# Shaping a nanobody against a schistosome ADF-H domain

Our starting design was a nanobody resting against a helical face and neighbouring strands of an ADF-H domain-containing protein from Schistosomatidae. All structures here were modelled, and the effects on binding are estimates that no experiment has checked.

The target: MSELRVAEISEDTADNLKKFKFRKSQNTVALILKIDKEALKIEPEQILEDITLNNLKDSLPYHQPRYILLSYRYEKEDGRVAFPYCLLFSTPMGSATNLKMMYTTSLTNLMHKSGVTKVFELRDLEELSDEWLQENLDRTT

The starting nanobody: QVQLQESGGGLVQAGGSLRLSCAASGSVTGLNVLTWYRQAPGKQREWVATMINENMPVYASSVEGRFTLSRDNAKNTVYLQMNSLKPEDTAVYYCNLRQGGVNYWGQGTQVTVSS

Modelled complex:
């Protein structure tokens, strides 16, 4: 018998997920979540409204994982605008192995509570772009 | 209520390949977050890879590019294909399934990579 270190959803995160899910925005919005290793809880770190993916990239650490819930403004070729809801799992190369493990094994709790079905791993922050995200979103439809 | 059984371990030369299987039985509701760990003698257990869902495997940096996860839902089995094996991959490999807040562990399968 061995104990896995799995983080649970904090009350603050649950509240922010509810607000995120029910808000009405005409722009890209991101909720950045972090694991509190001491409490073993997933906590909200930052909410970014009316942002670009470059702004998001600038808000992410290069040496630690993060979860990012994203309501992405996606203007299609025919002019229709959609707001796909997805989860970016940032796992940059500089991240400690034990920390990457903790985020990886805790991801399902967040997927369940958030209702997200589209999850993409971002292993290199330099790859984060509209083109990258749109390709991933189009591949999963 | 869930039983896990690892298989496919053995002795192989460096550069060789093995495929490990983790078969789940009993009250299994799914294979998401099925995780492989390994433990070499005298060392702490090391995370190897996690099958988040059938479309998203995640790997430790030490095995990325060499190891590949896949699964067969009809057989309730997850596979770990291990290529380009190195002596430092020598360990007992364990699978873990977290279901209903409970961690289920297999008994492990030995992998030995000779130089």
């Amino acid at each position: 018998m061995s104990e896995l270190r799995v983080a649970e959803i904090s009350e603050d995160t649950a509240d922010n997920l509810k607000k995120f899910k029910f808000r009405k925005s005409q722009n890209t919005v991101a909720l950045i979540l972090k694991i509190d290793k001491e409490a073993l809880k997933i906590e909200p770190e930052q909410i970014l409204e009316d942002i670009t993916l470059n702004n998001l990239k600038d808000s992410l650490p290069y040496h630690q994982p993060r979860y990012i819930l994203l309501s992405y403004r996606y203007e299609k070729e025919d002019g229709r605008v959609a707001f796909p809801y997805c989860l970016l799992f940032s796992t940059p190369m500089g991240s400690a192995t034990n920390l990457k493990m903790m985020y990886t094994t805790s991801l399902t709790n967040l997927m369940h509570k958030s209702g997200v079905t589209k999850v993409f791993e971002l292993r290199d922050l330099e790859e984060l772009s509209d083109e990258w995200l749109q390709e991933n979103l189009d591949r999963t439809t | 209520q869930v039983q896990l059984q690892e298989s496919g371990g053995g002795l192989v030369q460096a550069g060789g390949s093995l495929r490990l299987s983790c078969a789940a039985s009993g009250s299994v509701t799914g294979l998401n977050v099925l995780t492989w760990y390994r433990q070499a003698p005298g060392k702490q257990r090391e995370w190897v890879a996690t099958m988040i869902n059938e479309n998203m495997p995640v790997y430790a940096s030490s095995v990325e590019g060499r190891f590949t996860l896949s699964r067969d839902n009809a057989k309730n089995t997850v596979y770990l294909q291990m290529n380009s094996l190195k002596p430092e991959d020598t360990a007992v490999y364990y699978c873990n399934l977290r279901q209903g807040g409970v961690n289920y562990w297999g008994q492990g399968t030995q992998v030995t990579v000779s130089s």

We number each chain sequentially, without an antibody scheme. The nanobody's framework Trp47 lay across target Thr97, Lys100, Met101 and Thr104. CDR2 stretched from the target's helical Thr104 and Leu107 to Phe89, Val119 and Glu121 on the strands, while CDR1 touched Thr108. CDR3 met Leu4 and Val6 in the target's N-terminal loop. Framework Tyr37 also leaned on that Leu4, and framework Glu64 formed a salt bridge with target Arg123.

Every swap below was in the nanobody, and each design was built on and compared with the current lead, the best design up to that point.

## 1. Val33Ala

We begin in CDR1, where Val33, which rested on target Thr108, was shortened to alanine. Predicted affinity increased greatly, and this design became the current lead.

Ala33 only grazed Thr108. How could less contact help? Perhaps the branched valine had crowded the helix, and trimming it let the surrounding interface settle.

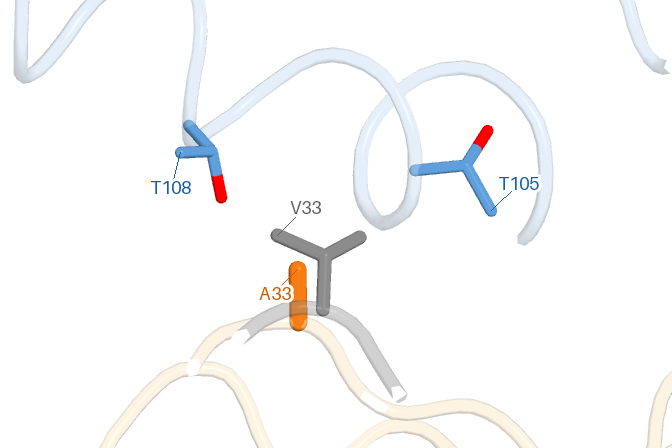
Val33Ala beside target Thr105 and Thr108, with the old side chain gray, the new one orange and target residues blue, as in all close-ups. These views use one predicted model apiece and draw its polar contacts as dashes; the text follows the consensus of the predictions, so the two can differ.

## 2. Ile52Val and Met56Leu

Two hydrophobic CDR2 residues changed together. Ile52, touching target Thr104, Leu107 and Met111, became valine, and Met56, touching target Phe89, Leu107, Val119 and Glu121, became leucine. The design ranked higher, and both swaps were carried forward.

Val52 retained only Leu107, Leu56 only Val119, and framework Arg45 lost target Met1. These sparser contacts did not explain the gain, and neither swap could be credited separately.

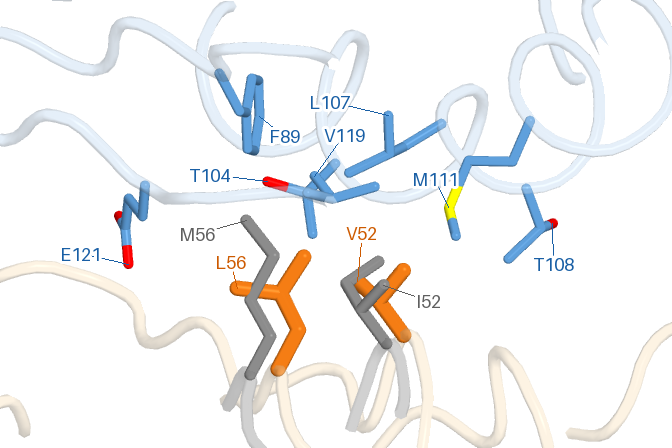
Ile52Val and Met56Leu among target Phe89, Thr104, Leu107, Met111, Val119 and Glu121.

## 3. Leu56Asp and Val58Arg

Staying in CDR2, aspartate replaced Leu56, which lay against target Val119, and arginine replaced Val58, which met target Phe89, Thor104 and Glu121. Predicted affinity decreased sharply, so the current lead stood.

No reliable binding pose emerged. Burying a charge costs it favourable contact with water, so either newcomer may have been a poor match for this partly hydrophobic patch.

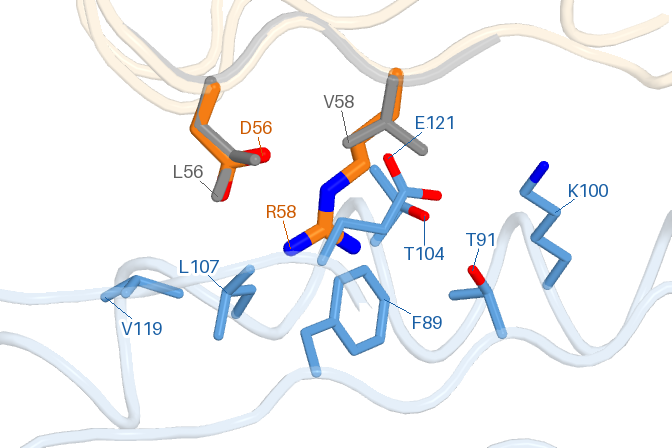
Leu56Asp and Val58Arg laid onto the earlier design's pose, near target Phe89, Thor104, Val119 and Glu121.

## 4. Leu56Gln and Val58Ile

The same positions then took uncharged replacements: glutamine for Leu56, beside target Val119, and isoleucine for Val58, beside target Phe89, Thor104 and Glu121. This pair ranked far lower and was set aside.

The nanobody's placement was uncertain. Glutamine's polar amide may have suited Val119 poorly, or isoleucine's extra carbon may have lacked room.

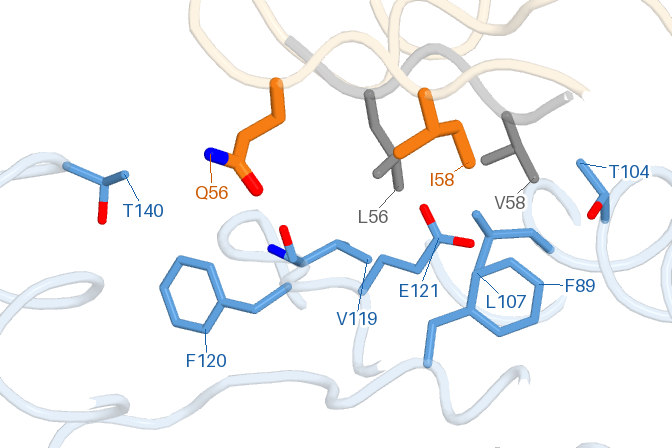
Leu56Gln and Val58Ile with target Phe89, Thor104, Leu107, Val119 and Glu121.

## 5. Thr50Val and Tyr59Leu

In CDR2, Thr50 sat against target Thr104, and Tyr59 hydrogen-bonded through its backbone to target Lys100. They became valine and leucine, respectively. The combination was expected to hurt binding severely and was not kept.

There was no dependable pose to inspect. Valine resembles threonine in shape but lacks its hydroxyl, and leucine keeps the backbone groups but lacks tyrosine's ring. Either loss could have mattered.

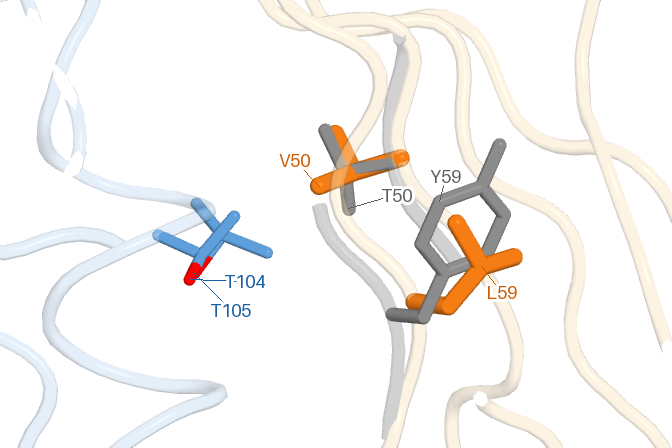
Thr50Val and Tyr59Leu placed on the earlier design's pose, with target Thr104 and Thr105.

## 6. Leu56Gln and Asn103Asp

Here Leu56, the partner of target Val119, became glutamine. In CDR3, aspartate replaced Asn103, which touched target Leu4 and hydrogen-bonded to its backbone. The design ranked far lower than the current lead and was dropped.

Its binding geometry remained unresolved. Aspartate lacks asparagine's side-chain hydrogen-bond donor, which offered one explanation, and polarity beside Val119 offered another.

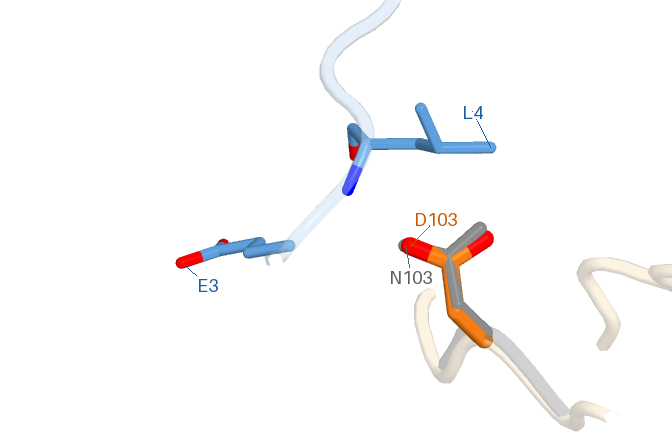
Asn103Asp overlaid on the earlier design's pose, next to target Glu3 and Leu4.

## 7. Arg98Tyr

Arg98 in CDR3 touched target Val6 and made a hydrogen bond to the backbone of target Leu4. With tyrosine in its place, predicted affinity was essentially unchanged, and the current lead kept its arginine.

Tyr98 still lay against Val6, without the hydrogen bond. The ring's fit against a hydrophobic neighbour may have offset that loss.

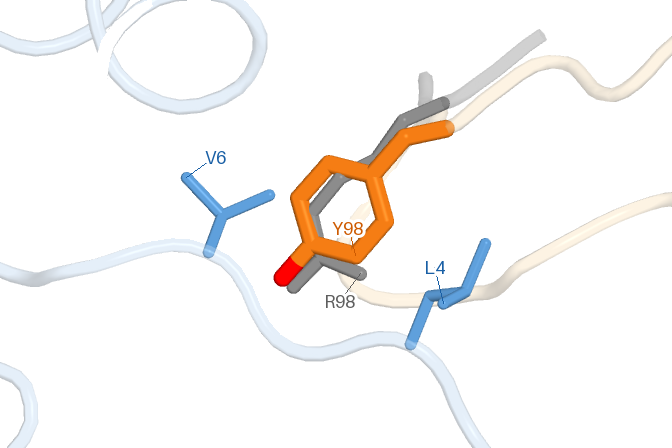
Arg98Tyr alongside target Leu4 and Val6.

## 8. Val58Ala and Arg98Lys

Next, alanine replaced Val58, which contacted target Phe89, Thor104 and Glu121, while lysine replaced Arg98, which engaged target Val6 and the Leu4 backbone. A large decrease in predicted affinity followed, and neither swap was retained.

The complex could not be modelled with confidence. Since position 98 had tolerated tyrosine, a gap left by alanine was a plausible cause, although lysine was never tested alone.

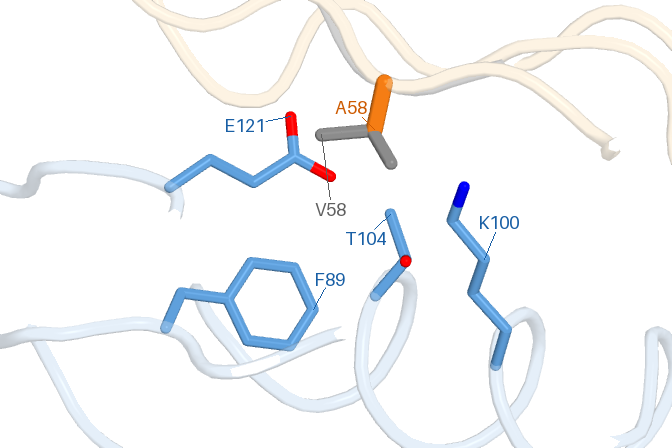
Val58Ala amid target Phe89, Lys100, Thor104 and Glu121.

## 9. Leu56Pro and Tyr59Arg

This design put proline in place of Leu56, on target Val119, and arginine in place of Tyr59, whose backbone bonded to target Lys100. It ranked much lower, leaving the current lead in place.

The nanobody adopted a different pose, in which Pro56 had no consistent partner and Arg59 merely brushed target Gln64. Proline's restricted backbone or the added charge might have unsettled CDR2.

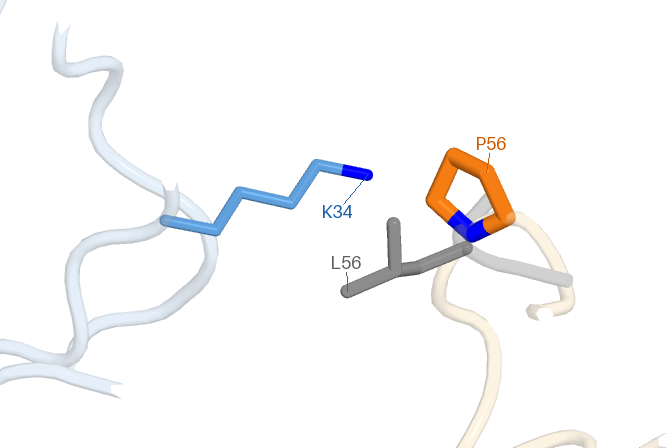
Leu56Pro near target Lys34, with the old binder laid onto the new pose.

## 10. Asn103Gly

Now consider Asn103 by itself, nestled against target Leu4 and hydrogen-bonded to its backbone. Swapping it for glycine was expected to hurt binding, so asparagine stayed.

Gly103 made no lasting contact with the target. Removing the side chain probably cost CDR3 a hold on the N-terminal loop, and glycine's flexibility may have added to the penalty.

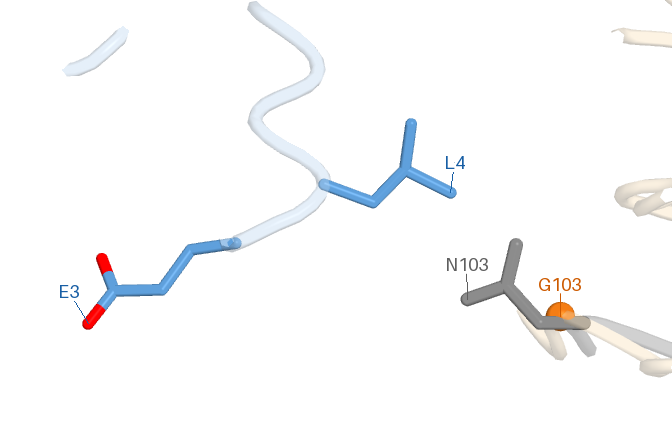
Asn103Gly beside target Glu3 and Leu4.

## 11. Asn53Thr and Arg98Tyr

Asn53 in CDR2, which scarcely reached target Met111, became threonine. Alongside it, Arg98, on target Val6 and the Leu4 backbone, became tyrosine. Predicted affinity increased, making this the current lead.

Thr53 now rested on Met111, and Tyr98 touched target Val6 and Asn109, hydrogen-bonding to the latter. Leu31 in CDR1, itself unchanged, settled against target Thr108, Met111 and His112. Meanwhile, nanobody Val58 lost target Phe89, and Asn103 lost its hydrogen bond to target Leu4.

Recall that Arg98Tyr alone had been neutral. The gain therefore seemed to need Thr53, by itself or together with tyrosine, perhaps because its methyl group suited the nonpolar methionine.

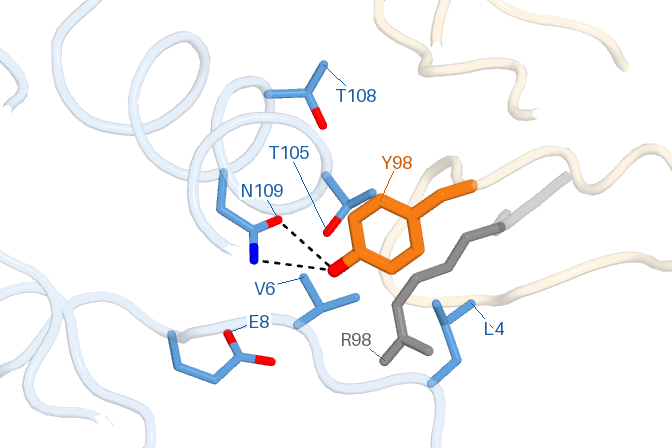
Arg98Tyr with target Leu4, Val6, Glu8, Thr105, Thr108 and Asn109.

## 12. Ala33Pro

Back in CDR1, proline replaced Ala33, which lightly brushed target Thr108. The design ranked lower, and alanine was retained.

Pro33 pressed against Thr108, but nanobody Leu31 came away from target Thr108, Met111 and His112. Both valine and proline had now made more contact here than alanine and fared worse, suggesting that this spot had little room to spare.

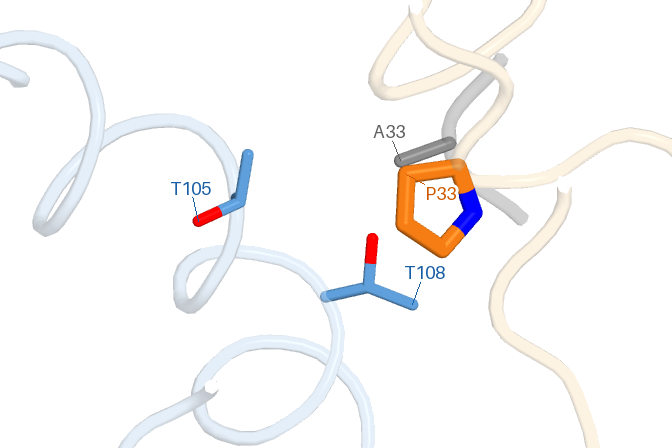
Ala33Pro facing target Thr105 and Thr108.

## 13. Thr35Phe and Thr50Ser

Two threonines changed next. Thr35 in CDR1, just within reach of target Thr105, became phenylalanine, and Thr50, against target Thr104, became serine. Predicted affinity decreased steeply, and the pair was discarded.

Phe35 lay against Thr105, while Ser50 hardly met Thr104. Nanobody Arg45 and Val58 regained target Met1 and Phe89, respectively, but Leu31 lost its helical patch. The bulky ring may have pushed CDR1 away, or threonine's methyl group may have been missed at position 50.

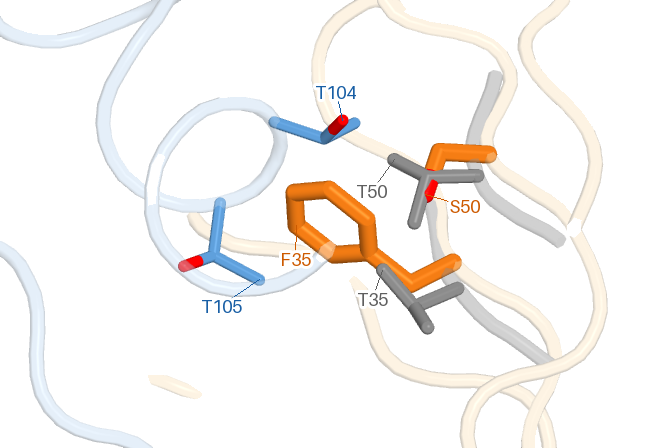
Thr35Phe and Thr50Ser opposite target Thr104 and Thr105.

## 14. Leu31Gly and Val52Leu

Glycine replaced Leu31, which covered target Thr108, Met111 and His112, and leucine replaced Val52, which touched target Leu107. Together they were expected to hurt binding greatly, and the current lead held.

Gly31 made a backbone hydrogen bond to His112, and Leu52 reached target Thr104 as well as Leu107. In the framework, Arg45 gained target Met1, while Trp47 lost target Thr97. The new bond probably could not replace leucine's hydrophobic cover, though crowding at position 52 was also possible.

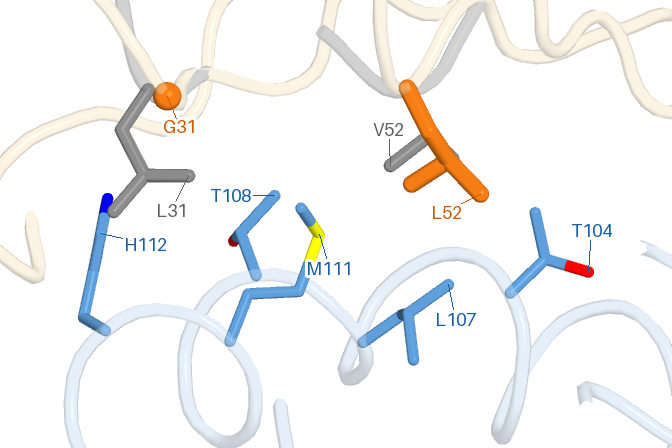
Leu31Gly and Val52Leu along target Thr104, Leu107, Thr108, Met111 and His112.

## 15. Leu56Arg and Asn103Leu

In this design, Leu56, on target Val119, became arginine, and Asn103, on target Leu4, became leucine. It ranked far lower and was not carried forward.

No trustworthy pose was found. A long, charged side chain beside Val119 was a reasonable suspect, but its effect could not be separated from that of the CDR3 swap.

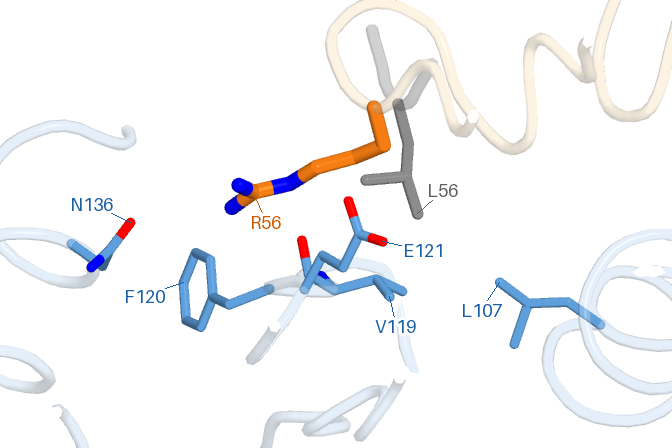
Leu56Arg set onto the earlier design's pose, near target Leu107, Val119, Phe120 and Glu121.

## 16. Leu31His and Val52Ile

Histidine took over from Leu31, against target Thr108, Met111 and His112, and isoleucine from Val52, against target Leu107. Predicted affinity decreased, so neither swap was adopted.

His31 found no stable partner, Ile52 touched target Thr104, Leu107 and Thr108, and framework Arg45 lost target Ser2. The more polar histidine may have suited leucine's patch poorly, or the larger residue at 52 may have held CDR1 off the helix.

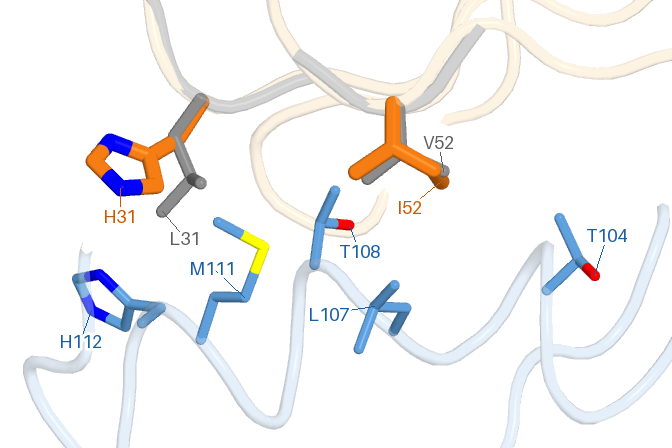
Leu31His and Val52Ile with target Thr104, Leu107, Thr108, Met111 and His112.

## The best design and what the predictions favor

Design 11 was the best overall and ranked far higher than the start, with a confidently modelled interface. It carried Val33Ala, Ile52Val, Asn53Thr, Met56Leu and Arg98Tyr.

Its sequence: QVQLQESGGGLVQAGGSLRLSCAASGSVTGLNALTWYRQAPGKQREWVATMVTENLPVYASSVEGRFTLSRDNAKNTVYLQMNSLKPEDTAVYYCNLYQGGVNYWGQGTQVTVSS

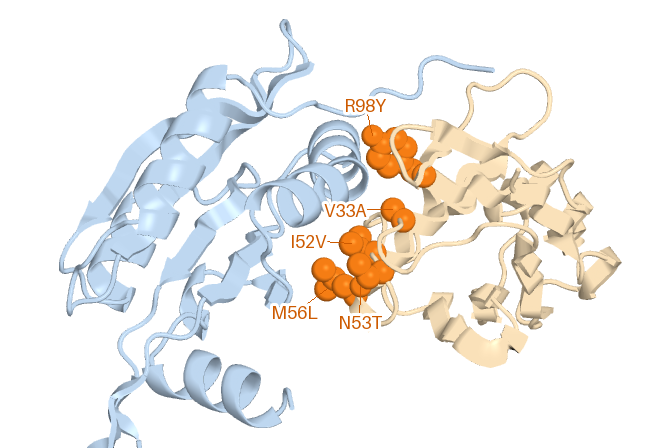
The whole final complex, with the target pale blue, the binder pale orange and side chains that differ from the start as orange spheres.

So what did this target want? Along its helical face, the predictions favored modest, largely nonpolar nanobody side chains: Leu31 over target Thr108, Met111 and His112, Thr50 on Thr104, Val52 on Leu107, and Thr53 on Met111. They also favored a small alanine at 33, the only single swap to bring a large gain.

Toward the strands, they favored aliphatic residues, with Leu56 on target Val119 and Val58 on target Thr104 and Glu121. In CDR3, asparagine at 103 was preferred to glycine beside target Leu4, and an aromatic Tyr98, paired with Thr53, spanned target Val6 and Asn109.

The framework's Trp47, Tyr37 and Trp105 supplied aromatic cover for the target's helical face, Leu4 and Met1, respectively, and Glu64 paired with target Arg123, though none was varied. Nanobody Tyr59 kept its backbone bond to target Lys100.

The predictions argued against extra bulk at 33 and against stripping the side chain from 103. More tentatively, because those swaps came in pairs, they argued against polar, charged or proline residues at 56, larger residues at 35 or 52, and replacing Leu31, Thr50, Val58 or Tyr59. Above all, they disfavored gaining contact at one position while losing Leu31's fit against the helix.